Designing a nanobody against a RidA family protein

A leucine, set in a loop with an aspartate close by on either side, is the landmark of this site on a RidA family protein. The binder is a 119-residue nanobody.

Target sequence: MSGVRQISSGSSFEALAGYSRAVVDGDWIHVSGTTGFDYLDMSIVDDAVQQTHQCFSNISAALAQADASLDDVVRVRYLLSDASLFAQVAPIFGHYFARARPAATAMVVGLIDPRMKIEIEVTARRGASSGA

Starting nanobody: QVQLQESGGGLVQAGGSLRLSCAASGSISSINMVGWYRQAPGKLRELVAAIRSSGTTYYADSVKGRFTISRDNAKNTVYLQMNSLKAEDTAVYYCNAQERRPYDFRNYWGQGTQVTVSS

Co-folded model of the target and the binder:
């Protein structure tokens, strides 16, 4: 079994704060908290629904580097800036995770950038979707 | 279904240039982003450059000013022009295309093309 691998975006902030986009440990993939920024141009739209879609896009890209997909997610944490957002975004969670149905936590917290309305953290296991 | 084929890798001396191609086939009209990734032995896989269907581009800091990503829609091909190559650019380069679907994202990978930069 190979050792732990890090997936990096090459961001200087990852080096400064000592974190990776994701960590791969065997079949397990630990994806860092993921925001609604479009990382290609570092823009973020104000709309919470669109930020949620962008979070899933960014997570999917990270998982793909480890040969995994959203269907392999077994644990998710949703970090919301305000409780009133949950009704808007929870149905979206249900659609993206209709097959995977991961263990989940949702909470209201302060987020590092005030434009952020949602941040999503997932853990996946490669092959989880085929082994169920 | 999207299939990707990389080409254009090879051996080049430091300071030289290569152009990688990522040719796509299949149901390509739904692809909104193509990225080039690289992985050196014992190193992390990293995103090097990306281009969105809108034309928006991204470059990792390590390649800015030396690499240029471009797209030829008529040929369904994305290129990575790599200039001023350095030994640290040695890696297998992979093309990735991300398809956005309602409530799903699919990622397609090529098999990779080796780039080796000799000093």
């Amino acid at each position: 079994m190979s050792g732990v691998r890090q997936i990096s975006s090459g961001s200087s902030f990852e080096a400064l704060a000592g974190y990776s986009r994701a960590v791969v440990d065997g079949d397990w993939i630990h994806v860092s908290g993921t925001t609604g920024f479009d990382y290609l141009d570092m823009s973020i739209v104000d709309d919470a629904v669109q930020q949620t879609h962008q979070c899933f896009s960014n997570i999917s890209a990270a998982l793909a580097q480890a040969d995994a997909s959203l269907d392999d997610v077994v644990r998710v944490r949703y970090l919301l800036s305000d409780a009133s957002l949950f009704a808007q975004v929870a149905p979206i969670f249900g659609h993206y995770f209709a097959r995977a149905r991961p263990a989940a936590t949702a909470m209201v917290v302060g987020l590092i950038d005030p434009r952020m309305k949602i941040e999503i953290e997932v853990t996946a296991r490669r092959g989880a979707s085929s082994g169920a | 279904q999207v299939q990707l084929q990389e080409s254009g890798g090879g051996l080049v001396q430091a300071g030289g240039s290569l152009r990688l191609s990522c040719a796509a086939s299949g149901s390509i009209s739904s692809i909104n982003m193509v990225g080039w990734y690289r992985q050196a032995p014992g190193k992390l896989r990293e995103l090097v450059a990306a281009i969105r269907s809108s034309g928006t581009t991204y470059y990792a800091d390590s390649v800015k000013g030396r690499f240029t990503i471009s797209r030829d829609n008529a040929k369904n091909t994305v290129y990575l022009q790599m200039n001023s190559l350095k030994a640290e650019d040695t890696a297998v380069y992979y093309c990735n295309a991300q398809e956005r679907r309602p409530y799903d994202f699919r990622n397609y990978w090529g098999q990779g093309t080796q780039v080796t930069v000799s000093s």

All the structures and binding changes described here come from computation, with no laboratory measurement. Residues are numbered sequentially along each chain, not by an antibody scheme.

The landmark is the target's Leu40, between Asp38 and Asp41. At the start, the nanobody's CDR1 and CDR2 meet this loop, while CDR3 lies against helices bearing target residues His53 to Ala64, His95 and Tyr96. Each mutant is built on and compared with the incumbent, the best design so far. Edits always refer to the nanobody.

Q: What does p.Arg52Gly + p.Gln98Tyr + p.Asn107Gly do across CDR2 and CDR3?

A: Predicted affinity falls steeply, and no reliable pose emerges. In the incumbent, Arg52 forms a salt bridge with the target's Asp38 and rests on Leu40, while Gln98 and Asn107 hydrogen-bond to the target's Ser57 and Ser60. Glycine has no side chain to offer, and tyrosine is much bulkier than glutamine, so any of the edits could contribute.

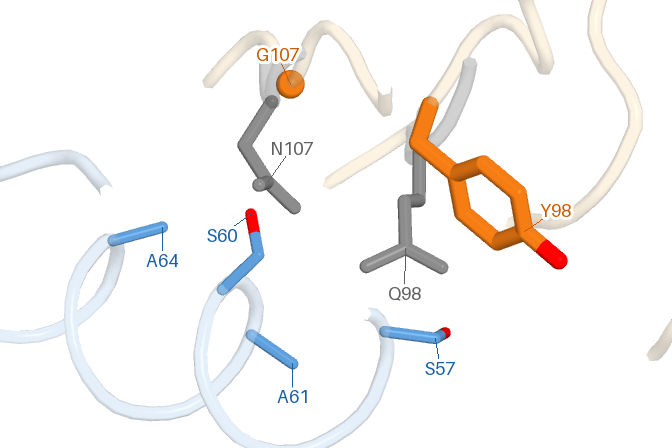
p.Gln98Tyr + p.Asn107Gly near target Ser57, Ser60, Ala61 and Ala64, with old side chains gray, new ones orange and target residues blue. These views use one predicted model apiece and draw its polar contacts as dashes; some don't hold up in repeat predictions, and the text doesn't count them.

Q: How does p.Arg52Asn + p.Tyr103Phe fare?

A: It scores below the incumbent. Asn52 trades the salt bridge for hydrogen bonds to the target's Asp38 and Asp41. In CDR3, Tyr103 lies against the target's His53, Ile92, His95 and Tyr96, whereas Phe103 only grazes the two histidines. The pose shifts, adding framework contacts but separating Asn107 from the target's Ser60 and Ala64.

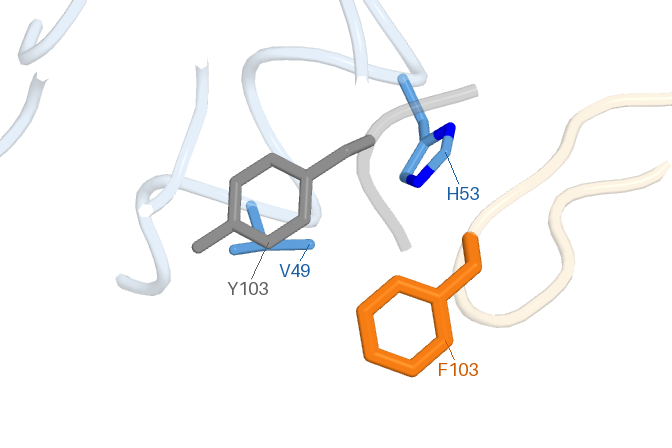
p.Tyr103Phe with target Val49 and His53.

Q: What about p.Arg52Lys + p.Thr56Asn + p.Tyr58Leu, all in CDR2?

A: The combination is expected to hurt, and its pose is uncertain. Lysine keeps the positive charge, and Thr56 has little contact to lose. Tyr58, however, touches the target's Leu40 and hydrogen-bonds to the Ser9 backbone, a bond that leucine's side chain cannot make.

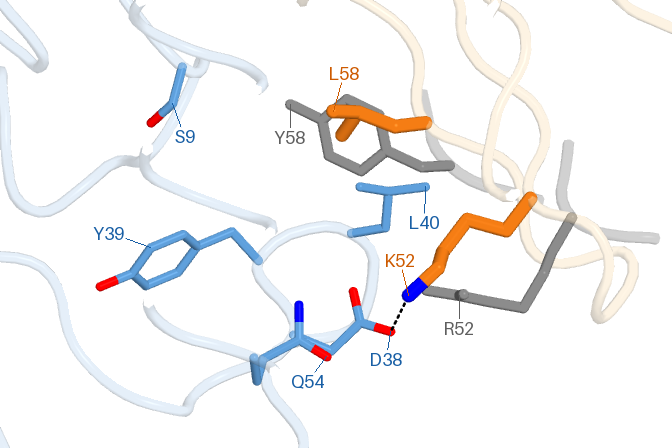
p.Arg52Lys + p.Tyr58Leu with target Ser9, Asp38, Tyr39, Leu40 and Gln54.

Q: What follows from p.Arg52Asp + p.Arg100Asn?

A: It is predicted to be strongly deleterious, with no dependable pose. Asp52 would face the target's Asp38 with a like charge, a plausible source of repulsion. Arg100 in CDR3 merely brushes the target's His53, though its loss may also count.

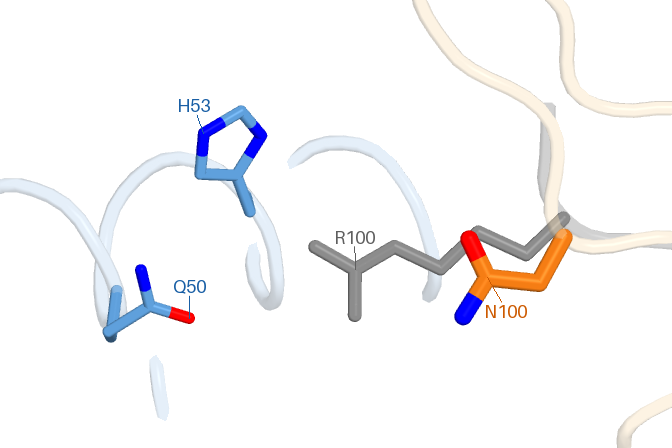
p.Arg100Asn with target Gln50 and His53.

Q: How does p.Arg52Phe + p.Tyr58Val + p.Tyr103Leu compare?

A: It scores far below the incumbent and cannot be placed with confidence. Phenylalanine cannot pair with the target's Asp38, and two tyrosines that contact the target give way to smaller side chains. Extra hydrophobic character does not appear to compensate.

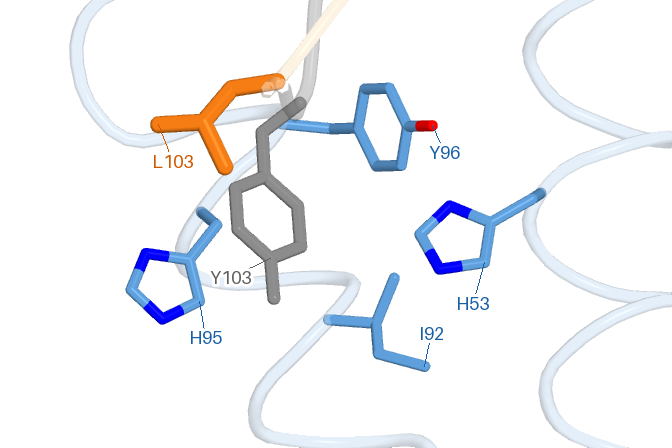
p.Tyr103Leu with target His53, Ile92, His95 and Tyr96.

Q: And p.Arg52Met + p.Phe105Trp?

A: Predicted affinity drops sharply, leaving the pose unresolved. Methionine is long and flexible like arginine, but uncharged. Phe105 in CDR3 nestles among the target's Phe56, Ser57, Ser60 and Tyr96, where tryptophan may be too large.

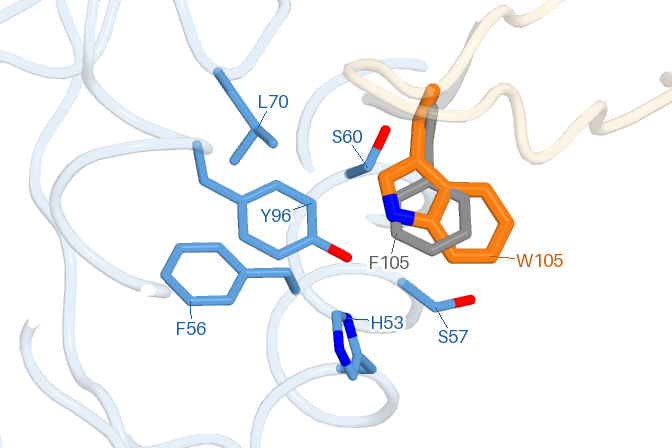
p.Phe105Trp with target His53, Phe56, Ser57, Ser60, Leu70 and Tyr96.

Q: Where does p.Arg52Leu + p.Arg100Lys land?

A: Far below the incumbent, again without a trustworthy pose. The swap at 100 preserves charge at a marginal contact, so suspicion falls on position 52. Leucine might suit the target's Leu40, but offers Asp38 no partner.

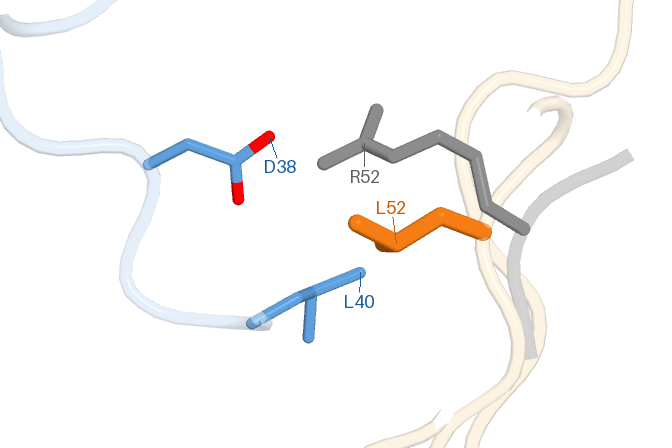
p.Arg52Leu with target Asp38 and Leu40.

Q: What is the effect of p.Thr56Asn + p.Tyr58Phe?

A: The pair is predicted to be neutral, and the incumbent stays. Asn56 turns a faint touch on the target's Asp41 into a hydrogen bond. Phe58 loses the bond to the target's Ser9 but still rests on Leu40. Either the changes cancel or neither bond matters much.

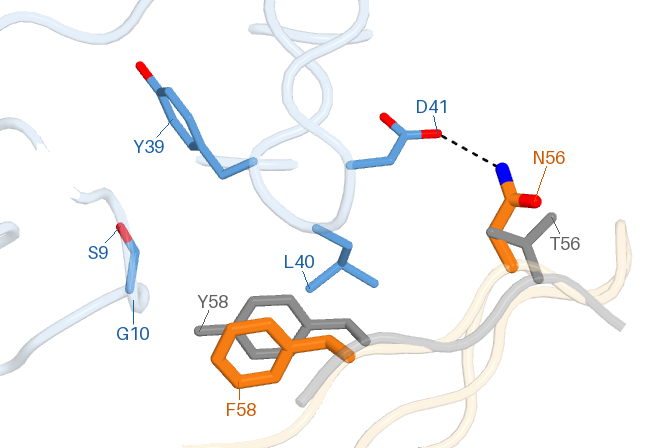
p.Thr56Asn + p.Tyr58Phe with target Ser9, Gly10, Tyr39, Leu40 and Asp41.

Q: What happens with p.Tyr58Leu + p.Tyr103Trp?

A: It is expected to hurt badly, and no clear pose forms. Leu58 may fit the target's Leu40 less well than a flat ring does, and Trp103 may crowd the patch around the target's His95 and Tyr96. The two effects cannot be separated.

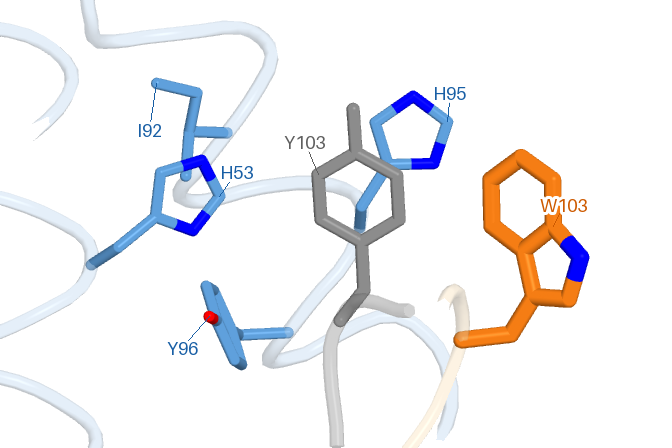
p.Tyr103Trp with target His53, Ile92, His95 and Tyr96.

Q: And with p.Tyr58Val + p.Tyr103His at the same positions?

A: The predicted loss is large, and the pose is in doubt. Valine may be too short to reach the target's Leu40. Histidine is smaller and more polar than tyrosine, and may cover the target's Ile92 and Tyr96 poorly.

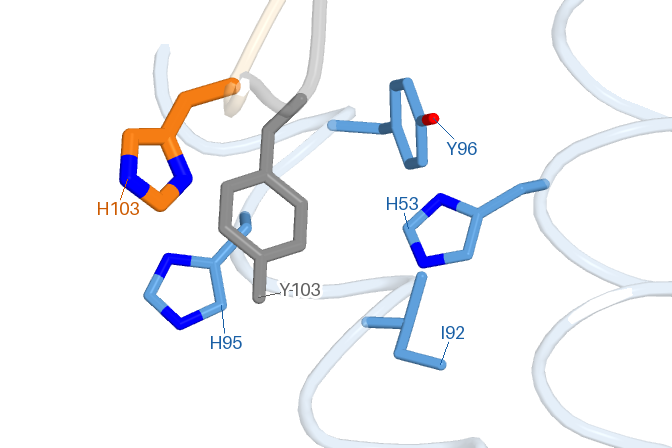
p.Tyr103His with target His53, Ile92, His95 and Tyr96.

Q: What does p.Arg52Lys + p.Thr56Ile + p.Asn107His bring?

A: Predicted affinity rises greatly, and this mutant becomes the incumbent. Lys52 keeps both the salt bridge to the target's Asp38 and the contact with Leu40, so lysine alone is unlikely to explain the earlier CDR2 setback. Ile56, like threonine, only skims the target's Asp41. His107 retains the hydrogen bond to the target's Ser60 and extends its packing from Ala64 to Ser60 and Ala61. That broader fit is a plausible cause, though no edit is tested alone.

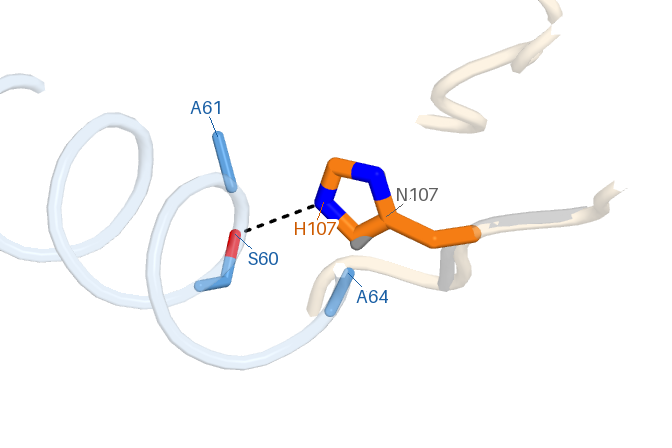
p.Asn107His with target Ser60, Ala61 and Ala64.

Q: How does CDR3 take p.Arg100Pro + p.Phe105His + p.His107Tyr?

A: The mutant scores far below the new incumbent. Neither residue at 100 holds a steady contact. His105 gains hydrogen bonds to the target's His53 backbone and Tyr96, but leaves Ser60. Tyr107 bonds to the target's Ser57 backbone instead of Ser60 and leaves Ala64. Meanwhile Gln98 loses its bonds to the target's Ser57, and Asp104 its salt bridge to the target's Arg99. Proline may also distort the loop.

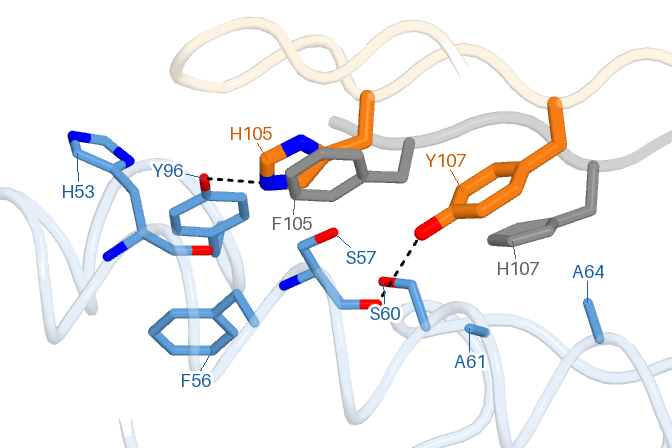
p.Phe105His + p.His107Tyr with target His53, Phe56, Ser57, Ser60, Ala61, Ala64 and Tyr96.

Q: What comes of p.Tyr103His + p.Phe105Gly?

A: It is predicted to be highly deleterious and yields no convincing pose. Both original rings lie against the target's helices and share Tyr96. Shrinking one and removing the other probably strips away much of CDR3's packing.

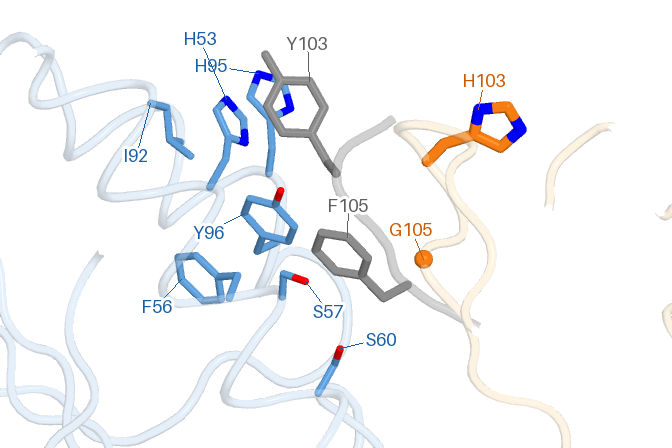
p.Tyr103His + p.Phe105Gly with target His53, Phe56, Ser57, Ser60, Ile92, His95 and Tyr96.

Q: How about p.Val34Met + p.Asp104Glu, in CDR1 and CDR3?

A: The pair is expected to help, and both edits carry forward. Position 34 has no stable target contact before or after. Glu104, one carbon longer than aspartate, leaves the target's Arg99 and lies against His95 and Tyr96. As the pose shifts, Arg100 forms a salt bridge with the target's Asp38, and framework Leu44 and Arg45 engage the target's Ala66 and Gln65. Some contacts go, including Tyr103's with the target's His53, so the gain may reflect the overall reseating.

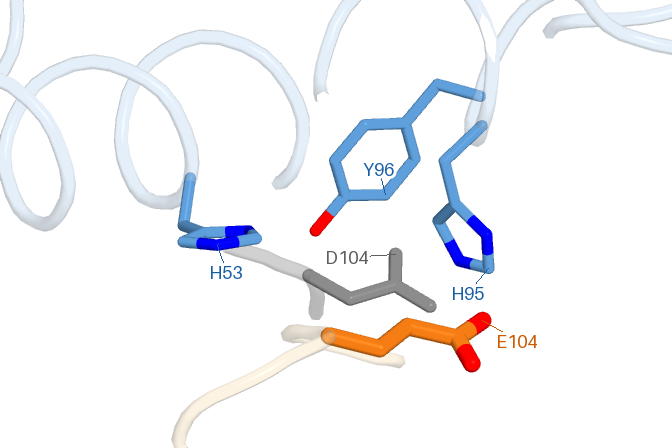
p.Asp104Glu with target His53, His95 and Tyr96.

Q: What does p.Met33Ile + p.Gln98Glu + p.Phe105Val do?

A: Predicted affinity falls. Ile33 touches the target's Leu40 as methionine does, but Glu98 lacks glutamine's amide and loses the hydrogen bond to the target's Ser57. Phe105 by now spans the target's His53, Gln54 and Ser57, with a backbone bond to Tyr96; the smaller Val105 reaches just Ser57 and Ser60. Arg100 also gives up its salt bridge for a bond to the target's Ser57.

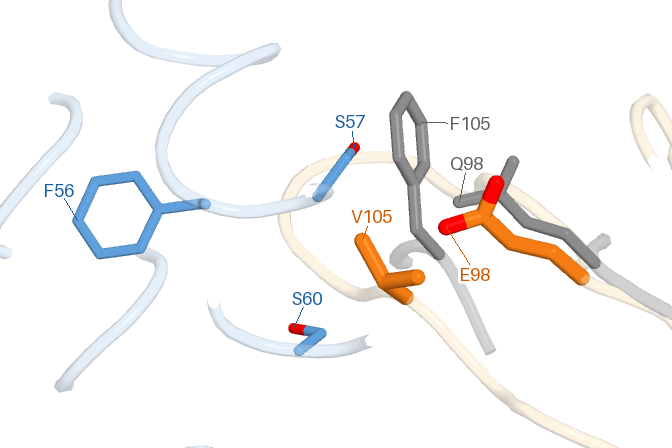
p.Gln98Glu + p.Phe105Val with target Phe56, Ser57 and Ser60.

Q: What is the result of p.Met33Thr + p.Tyr58Lys?

A: It is predicted to be beneficial and replaces the incumbent. Thr33 makes only light contact with the target's Asp38 and Leu40, where methionine leaned on Leu40. Lys58 keeps tyrosine's contact with the target's Leu40 but drops Gly10, and Arg100 loses its salt bridge. These contacts do not explain the gain, although extra positive charge may suit the acidic loop.

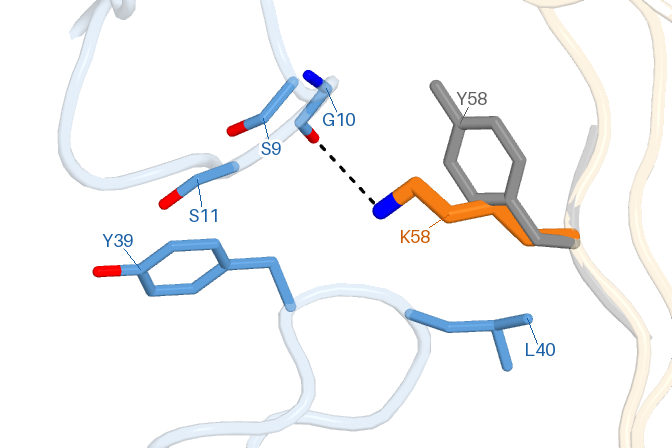
p.Tyr58Lys with target Ser9, Gly10, Ser11, Tyr39 and Leu40.

This mutant is the overall best, with a confidently modelled interface and predicted affinity far above the start. It carries p.Met33Thr + p.Val34Met + p.Arg52Lys + p.Thr56Ile + p.Tyr58Lys + p.Asp104Glu + p.Asn107His.

Final nanobody: QVQLQESGGGLVQAGGSLRLSCAASGSISSINTMGWYRQAPGKLRELVAAIKSSGITKYADSVKGRFTISRDNAKNTVYLQMNSLKAEDTAVYYCNAQERRPYEFRHYWGQGTQVTVSS

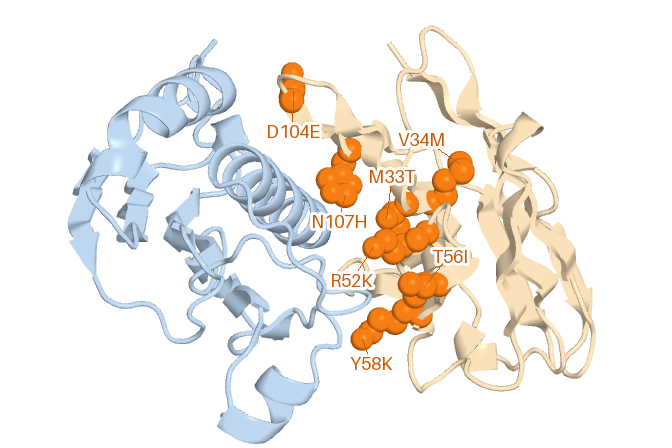
The final complex, with the target pale blue, the nanobody pale orange and side chains that differ from the start as orange spheres.

At the target's acidic loop, the predictions favor a positive charge at nanobody position 52, where lysine ends up pairing with both Asp38 and Asp41. Ile56 and Lys58 help it cover the target's Leu40. Position 58 accepts an aromatic ring or lysine's long chain.

Along the helices, they favor Gln98 and His107 hydrogen-bonding to the target's Ser57, Phe105 lying across His53, Gln54 and Ser57, and Glu104 reaching His95 and Tyr96. The unedited framework completes the interface, with Leu44 against the target's Arg5, Ile7, Val24 and Ala66, Tyr37 and Arg45 at Gln65, and Trp109 on Ala64.

The predictions disfavor neutral or acidic residues at 52, leucine or valine at 58, and the tested replacements of Gln98, Phe105 and Tyr103, although Tyr103 is not among the final contacts. Every mutant combines edits, so these preferences are inferences from recurring patterns.